How can a small protein grip a mostly helical surface where aromatic and greasy side chains lie among charged and polar ones? It must cover the former without leaving the latter short of partners. The target here is a tetracycline repressor-like C-terminal domain-containing protein from Paracoccus. All structures and binding outcomes below are computed predictions, and none comes from an assay.

Target sequence: MTLLNDRQNRDLADANITDPIEQLNCFLQSYLDWADENPVFFEVMARGLSSPIKPDGTLQRYTLSMRDLCLRKLREAQQLGILSADLDIETAVMMMHYLVKGTNMVFATRSIDPWLKCDPRPFRELSGHIFSEFMRYMTQANAPASTENA

Starting binder: SSKLDELEELLELLKDVAEENPGGEVTVTVTEDPDTDRATATIIDPNGDAVEMDADKSVARFLLFVGNAAKLFGFTSEDVAEFLQEVIDIIQ

Computed backbone of the complex, before any changes:
């Protein structure tokens, strides 16, 4: 019943991934891979998704289902101790949402964005790094459990 | 326009699948030609009946992405067809 039972799902590069934060990052990286391979199509989609979405349509249901998946994975990671018990999951999911929407908008305006002109990295590399760094900061990748005091 | 034409043709195939299996799930698989920009997209209904279409790799990959997401969220063939129609409406 999960996307992991499909051997054709190249977007989950390693079927042994059980860490919910790694699963989310893999999903976001696969989105970027698709976007990088389909730049004209992606640009049209990114511009369209910045417009009002038809209420109660399937596209709205899709984006709300994505939000629920992200919430479940973040909560699961928190319960497993991968995320700090102090992390505000509702805010974290909104930050992920902003990150994806920001990436779409930056892609759509990349030819005129003065901040991107200062960064020599290709868009795919920059965006992938931003997503990975966000995931790493959430997990406090080097944070010992002792940052919490009993 | 050629990619949009192929996307619209895929939508018509999905509508045919949805008419025959309105509450059923679909499985999408893609076989890419390593030497060209072409791929074969396959739409498989719950009965195992398959329809195939040759398409640009980008269109086929998009359909695969949509099909995988649909399985993850429990979307029916009708839902997938409606989703694709909404995407086409955005692209124009």
């Amino acid at each position: 019943m999960t996307l992991l039972n499909d051997r054709q799902n190249r977007d989950l590069a390693d079927a042994n991934i059980t860490d919910p934060i790694e699963q989310l990052n893999c999903f976001l990286q696969s989105y970027l891979d698709w976007a990088d391979e389909n730049p004209v199509f992606f640009e049209v989609m990114a511009r369209g998704l910045s417009s009002p979405i038809k209420p109660d349509g399937t596209l709205q249901r899709y984006t709300l289902s994505m939000r629920d998946l992200c919430l479940r994975k973040l909560r699961e990671a928190q319960q497993l101790g991968i995320l700090s018990a102090d992390l505000d999951i509702e805010t974290a999911v909104m930050m992920m949402h902003y990150l994806v929407k920001g990436t779409n908008m930056v892609f759509a305006t990349r030819s005129i964005d003065p901040w991107l002109k200062c960064d020599p990295r290709p868009f795919r590399e920059l965006s992938g790094h931003i997503f990975s760094e966000f995931m790493r900061y959430m997990t406090q990748a080097n944070a010992p459990a002792s940052t919490e005091n009993a | 326009s050629s990619k949009l034409d192929e996307l619209e043709e895929l939508l018509e195939l999905l509508k045919d699948v949805a008419e025959e299996n309105p509450g059923g799930e679909v499985t999408v698989t893609v076989t890419e030609d390593p030497d060209t920009d072409r791929a074969t997209a396959t739409i498989i209904d719950p009965n195992g009946d398959a329809v195939e279409m040759d398409a640009d790799k980008s269109v086929a990959r998009f359909l695969l992405f949509v099909g995988n997401a649909a399985k993850l969220f429990g979307f029916t063939s009708e839902d997938v067809a409606e989703f694709l129609q909404e995407v086409i409406d955005i692209i124009q």

The 92-residue binder initially meets the target mainly through its second and third helices. Each variant is built on, and compared with, the best design so far, called the incumbent. Swaps are always in the binder.

## Positions 11 and 83

What happens with lysine in place of Leu11 and leucine in place of Phe83?

Predicted affinity rises sharply, and both swaps are kept. Position 11, in helix 1, has no lasting target contact either way. In helix 3, Leu83 lies against the target's Thr58, Leu59 and Tyr62, just as phenylalanine does, so the contacts leave the gain unexplained.

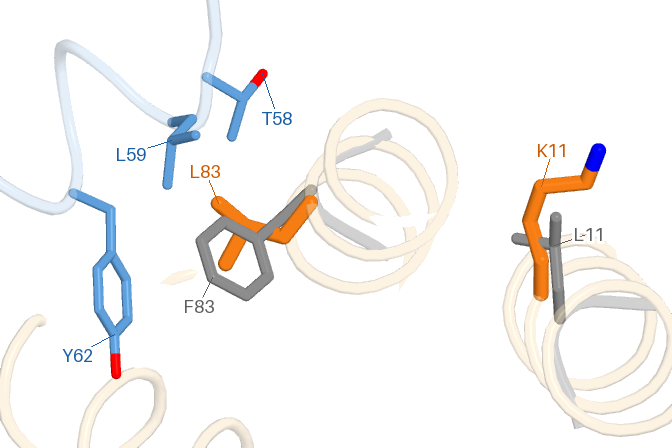
Leu83 and Lys11 are shown with target Thr58, Leu59 and Tyr62, with old side chains gray, new ones orange and target residues blue. Only one of the repeated predictions is pictured each time, with dashes for its possible hydrogen bonds; the text goes by what most predictions agree on, which may be fewer bonds.

## Positions 58 and 86

How does arginine fare in place of both Ser58 and Glu86?

The variant is predicted to bind far worse and cannot be placed reliably. In the incumbent, Ser58 in helix 2 touches target Asn38, while Glu86 in helix 3 hydrogen-bonds to the backbone of target Thr58 and Leu59. Arginine cannot accept such bonds, which may contribute.

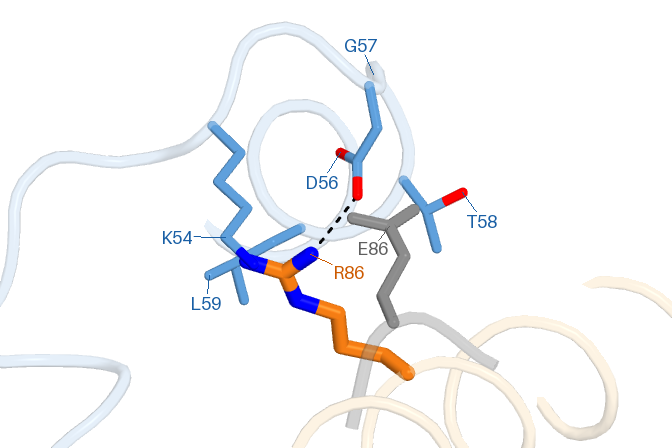
Arg86 is shown with target Lys54, Gly57, Thr58 and Leu59.

## Positions 65 and 83

What follows from tryptophan in place of Phe65 and valine in place of Leu83?

Predicted affinity falls. The binder shifts, and the larger ring in helix 2 keeps target Tyr31 but trades Trp34 for Phe27 and Ser30. Valine retains only target Tyr62, perhaps being too short to reach Thr58 and Leu59.

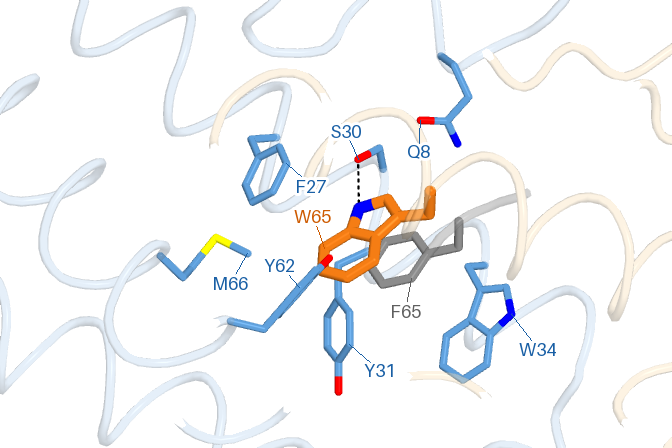
Trp65 is shown with target Phe27, Ser30, Tyr31 and Trp34.

## Positions 62 and 72

What about alanine in place of Phe62 and methionine in place of Leu72, both in helix 2?

This variant is far inferior by the score, with no dependable binding arrangement. The incumbent's Phe62 rests against target Trp34 and Phe41, whereas Leu72 only grazes target Leu69. Losing the aromatic ring is the likelier cause, though neither swap is tested alone.

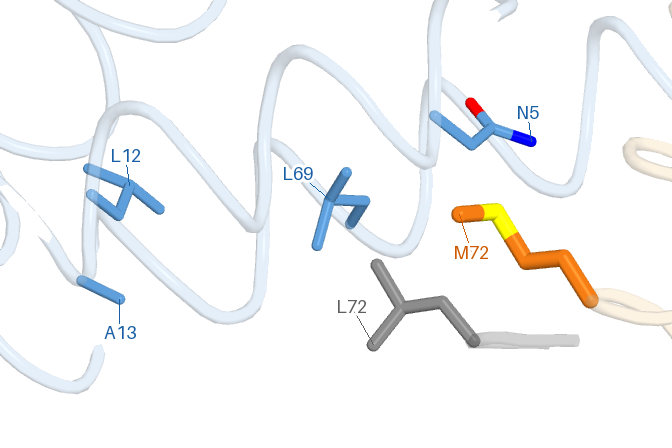
Met72 is shown with target Leu12 and Leu69.

## Positions 86 and 90

How does helix 3 take aspartate in place of Glu86 and arginine in place of Ile90?

Predicted affinity falls steeply. Aspartate keeps the charge but loses the backbone hydrogen bonds, plausibly because it is one carbon shorter. Arg90 exchanges isoleucine's contact with target Gly48 for new ones, including bonds to the backbone of Ser51 and Pro52, without rescuing the variant.

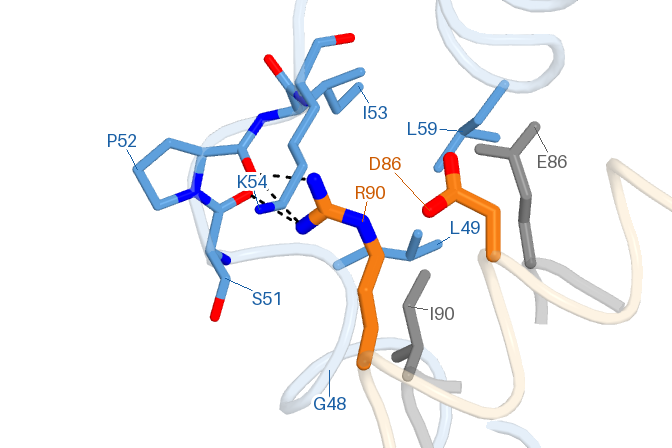
Arg90 and Asp86 are shown with target Ser51, Pro52 and Leu59.

## Positions 73 and 75

What comes of glutamate in place of Phe73 and aspartate in place of Phe75?

The binder is predicted to bind worse. The rings, in helix 2 and the following loop, together cover target Thr58, Arg61, Tyr62, Ser65, Met66 and Leu69. In a shifted pose, the acids hydrogen-bond to Ser65 and Tyr62, and Asp75 takes over binder Asp79's salt bridge to target Arg61. These polar links apparently cannot repay the lost nonpolar cover.

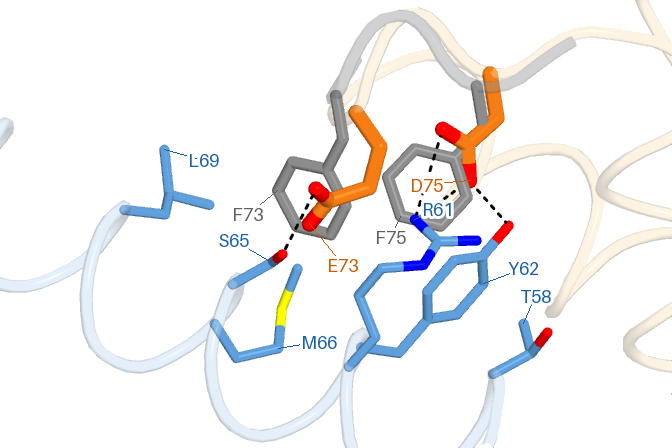
Glu73 and Asp75 are shown with target Arg61, Tyr62 and Ser65.

## Positions 7 and 61

What results from threonine in place of Leu7 and glutamine in place of Arg61?

By the score, the variant is inferior. Threonine, smaller and more polar, loses helix 1's contact with target Phe41, a possible cause. In helix 2, glutamine still finds partners, hydrogen-bonding to target Glu37 and Asn38 where arginine bonds to the Glu37 backbone.

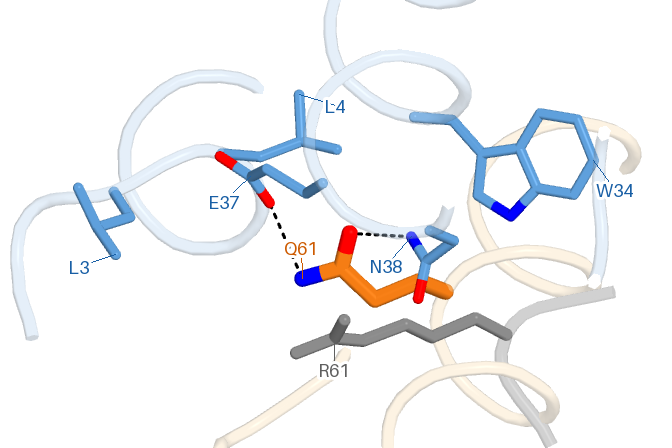
Gln61 is shown with target Glu37 and Asn38.

## Positions 61, 69 and 83

Now, what of glutamine in place of Arg61, leucine in place of Ala69 and phenylalanine in place of Leu83?

Predicted affinity is about level, and the incumbent stays. Gln61 only brushes target Trp34 and Asn38, while the larger side chains at 69 and 83 add target Phe27 and Met45, respectively. Gains and losses may cancel, but phenylalanine at 83 is evidently tolerable in this company.

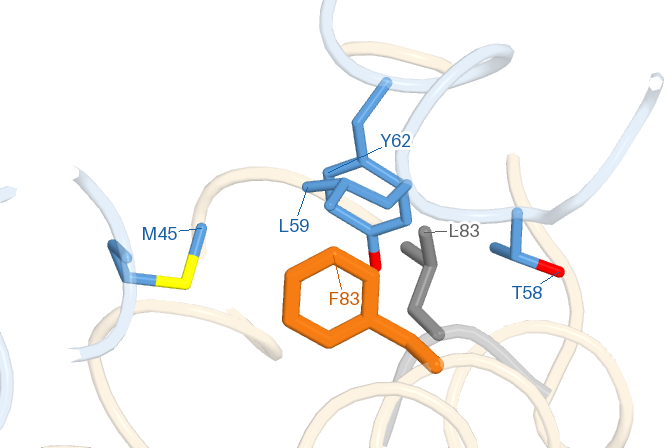
Phe83 is shown with target Met45, Thr58, Leu59 and Tyr62.

## Positions 3, 63 and 69

What is the effect of tyrosine in place of Lys3, phenylalanine in place of Leu63 and asparagine in place of Ala69?

The variant is predicted to bind better and becomes the incumbent. Tyr3 in helix 1 reaches target Val40 and Phe41, which lysine does not hold. Asn69 in helix 2 adds a hydrogen bond to target Tyr62, while position 63 stays out of contact. The pose shifts too, so no single swap earns the credit.

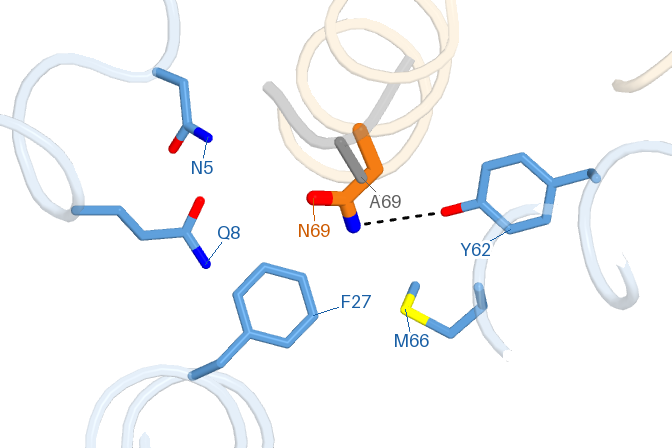
Asn69 is shown with target Phe27, Tyr62 and Met66.

## Positions 7, 82 and 86

Where do isoleucine in place of Leu7, aspartate in place of Glu82 and arginine in place of Glu86 lead?

They bring a large fall in predicted affinity. Ile7 meets target Phe41, and Asp82 preserves helix 3's hydrogen bond to target Thr58. Arg86, however, loses glutamate's backbone bonds, making it the chief suspect, although the shifted binder also loses its bonds to target Asn38.

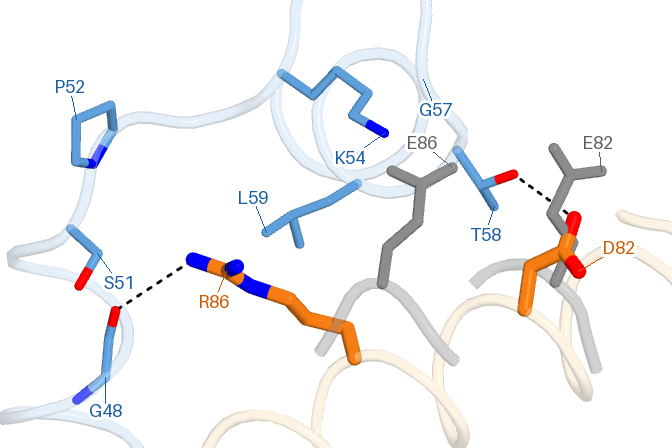
Arg86 and Asp82 are shown with target Gly57, Thr58 and Leu59.

## Positions 26, 28 and 66

How do leucine in place of Val26, tyrosine in place of Val28 and methionine in place of Val66 compare?

Predicted affinity hardly moves, so none is kept. The loop and strand positions, 26 and 28, at most skim the target. Met66 in helix 2 meets target Tyr62 more fully than valine, with no evident net benefit.

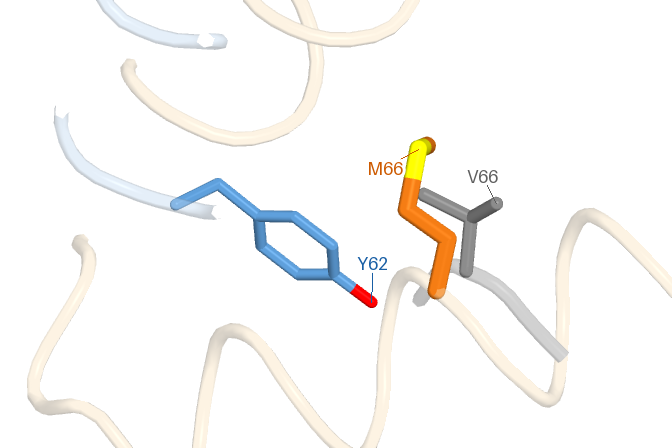
Met66 is shown with target Tyr62.

## Positions 58 and 72

What happens to helix 2 with glycine in place of Ser58 and proline in place of Leu72?

The design is predicted to bind worse. Glycine loses serine's hydrogen bond to target Asn38, proline makes no steady contact, and binder Asn69's bond to target Tyr62 disappears. Both newcomers tend to destabilize helices, which could contribute.

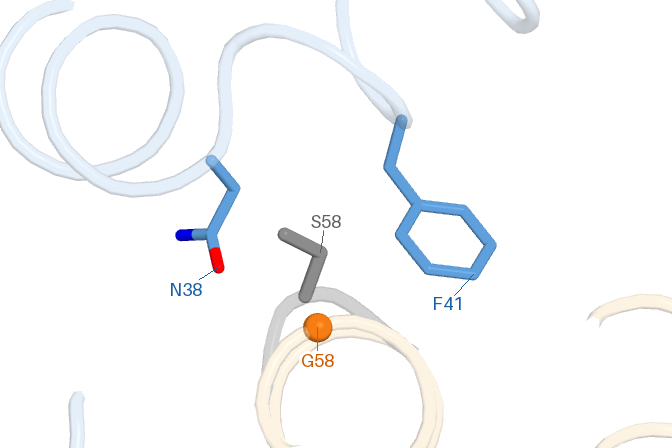
Gly58 is shown with target Asn38 and Phe41.

## Positions 86 and 90 again

What about asparagine in place of Glu86 and lysine in place of Ile90?

The result is inferior by the score. Short, neutral Asn86 touches target Leu59 but makes neither backbone bond. Lys90 leaves target Ile53 and bonds to Ser51 and Pro52, much as arginine does, again seemingly without making up the loss.

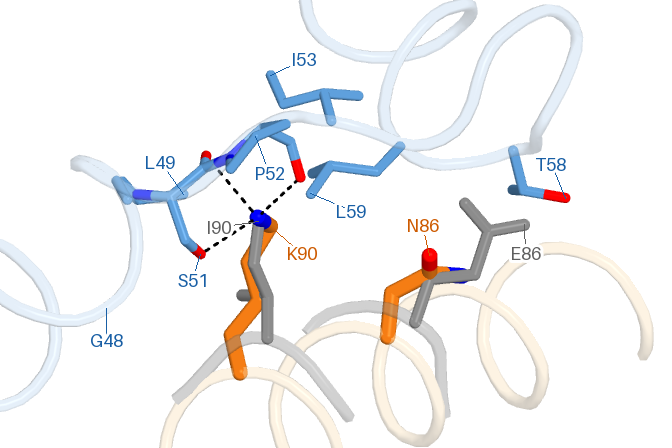
Lys90 and Asn86 are shown with target Ser51, Pro52 and Leu59.

## Positions 14, 66 and 75

What follows from valine in place of Leu14, tryptophan in place of Val66 and aspartate in place of Phe75?

Predicted affinity falls a long way, and no trustworthy pose emerges. In the incumbent, Leu14 in helix 1 has no steady target contact, Val66 grazes target Tyr62, and Phe75 covers target Thr58, Arg61 and Tyr62. Losing that ring, crowding by tryptophan or a disturbed fold could each be responsible.

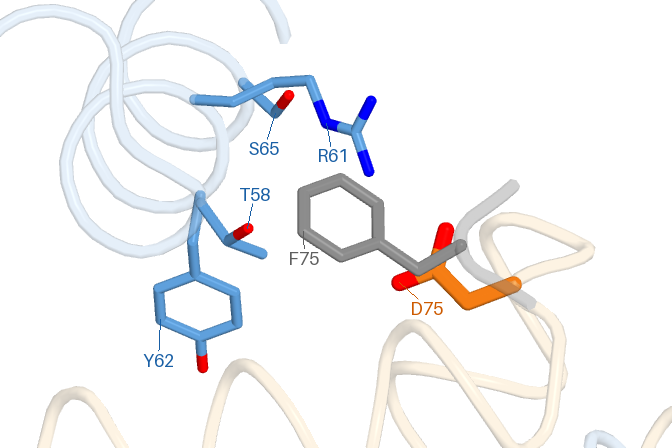
Asp75, in the variant laid onto the incumbent's pose, is shown with target Thr58, Arg61 and Tyr62.

## Positions 6 and 50

What do aspartate in place of Glu6 and valine in place of Ala50 do?

The variant is superior by the score, and both swaps are kept. Neither position, in helix 1 and strand 3, holds the target before or after. The pose shifts, bringing binder Glu32 onto target Leu4 and binder Leu72 onto target Leu12 while bonds to target Asn38 vanish. Any benefit is presumably indirect.

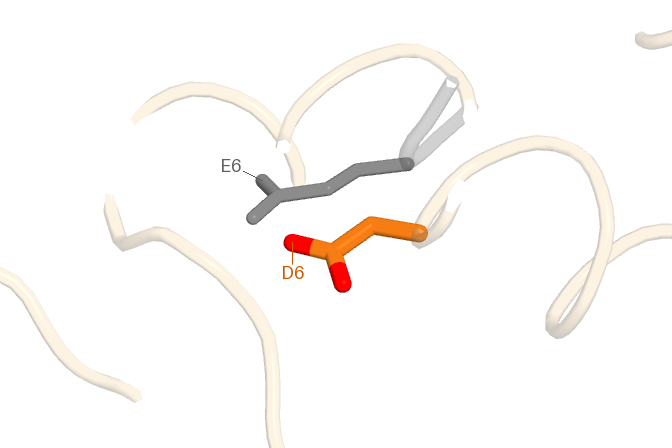
Asp6 is shown with no target residue close enough to draw.

## What the predictions favor

That last variant is the best overall and is predicted to bind far better than the start, with a confidently modelled interface. It carries Tyr3, Asp6, Lys11, Val50, Phe63, Asn69 and Leu83.

Final binder: SSYLDDLEELKELLKDVAEENPGGEVTVTVTEDPDTDRATATIIDPNGDVVEMDADKSVARFFLFVGNNAKLFGFTSEDVAELLQEVIDIIQ

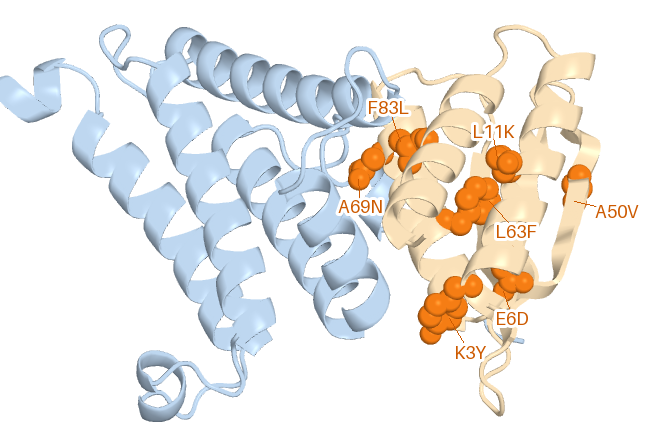
The final complex shows the target in pale blue, the binder in pale orange and the side chains changed from the start as orange spheres.

Because swaps always come in groups, these preferences are inferences. The predictions favor broad nonpolar cover: binder Phe62 and Phe65 on the target patch of Tyr31, Trp34, Phe41 and Met45, and binder Phe73, Phe75 and Leu83 around target Tyr62. Binder Tyr3 and Leu7 extend the cover at target Phe41.

Among polar residues, they most consistently favor binder Glu86, whose long acidic side chain reaches the backbone of target Thr58 and Leu59. Every variant replacing it scores worse. The best design also pairs binder Asn69 with target Tyr62, Asp79 with target Arg61 and Glu82 with target Thr58, and its first strand bonds to the backbone of target Thr2 and Leu4.

The predictions argue against shrinking binder positions 62 or 83 to alanine or valine, respectively, putting acids at 73 and 75, or putting glycine and proline in helix 2. Above all, they discourage shortening or reversing the charge of Glu86, even with new hydrogen bonds from position 90.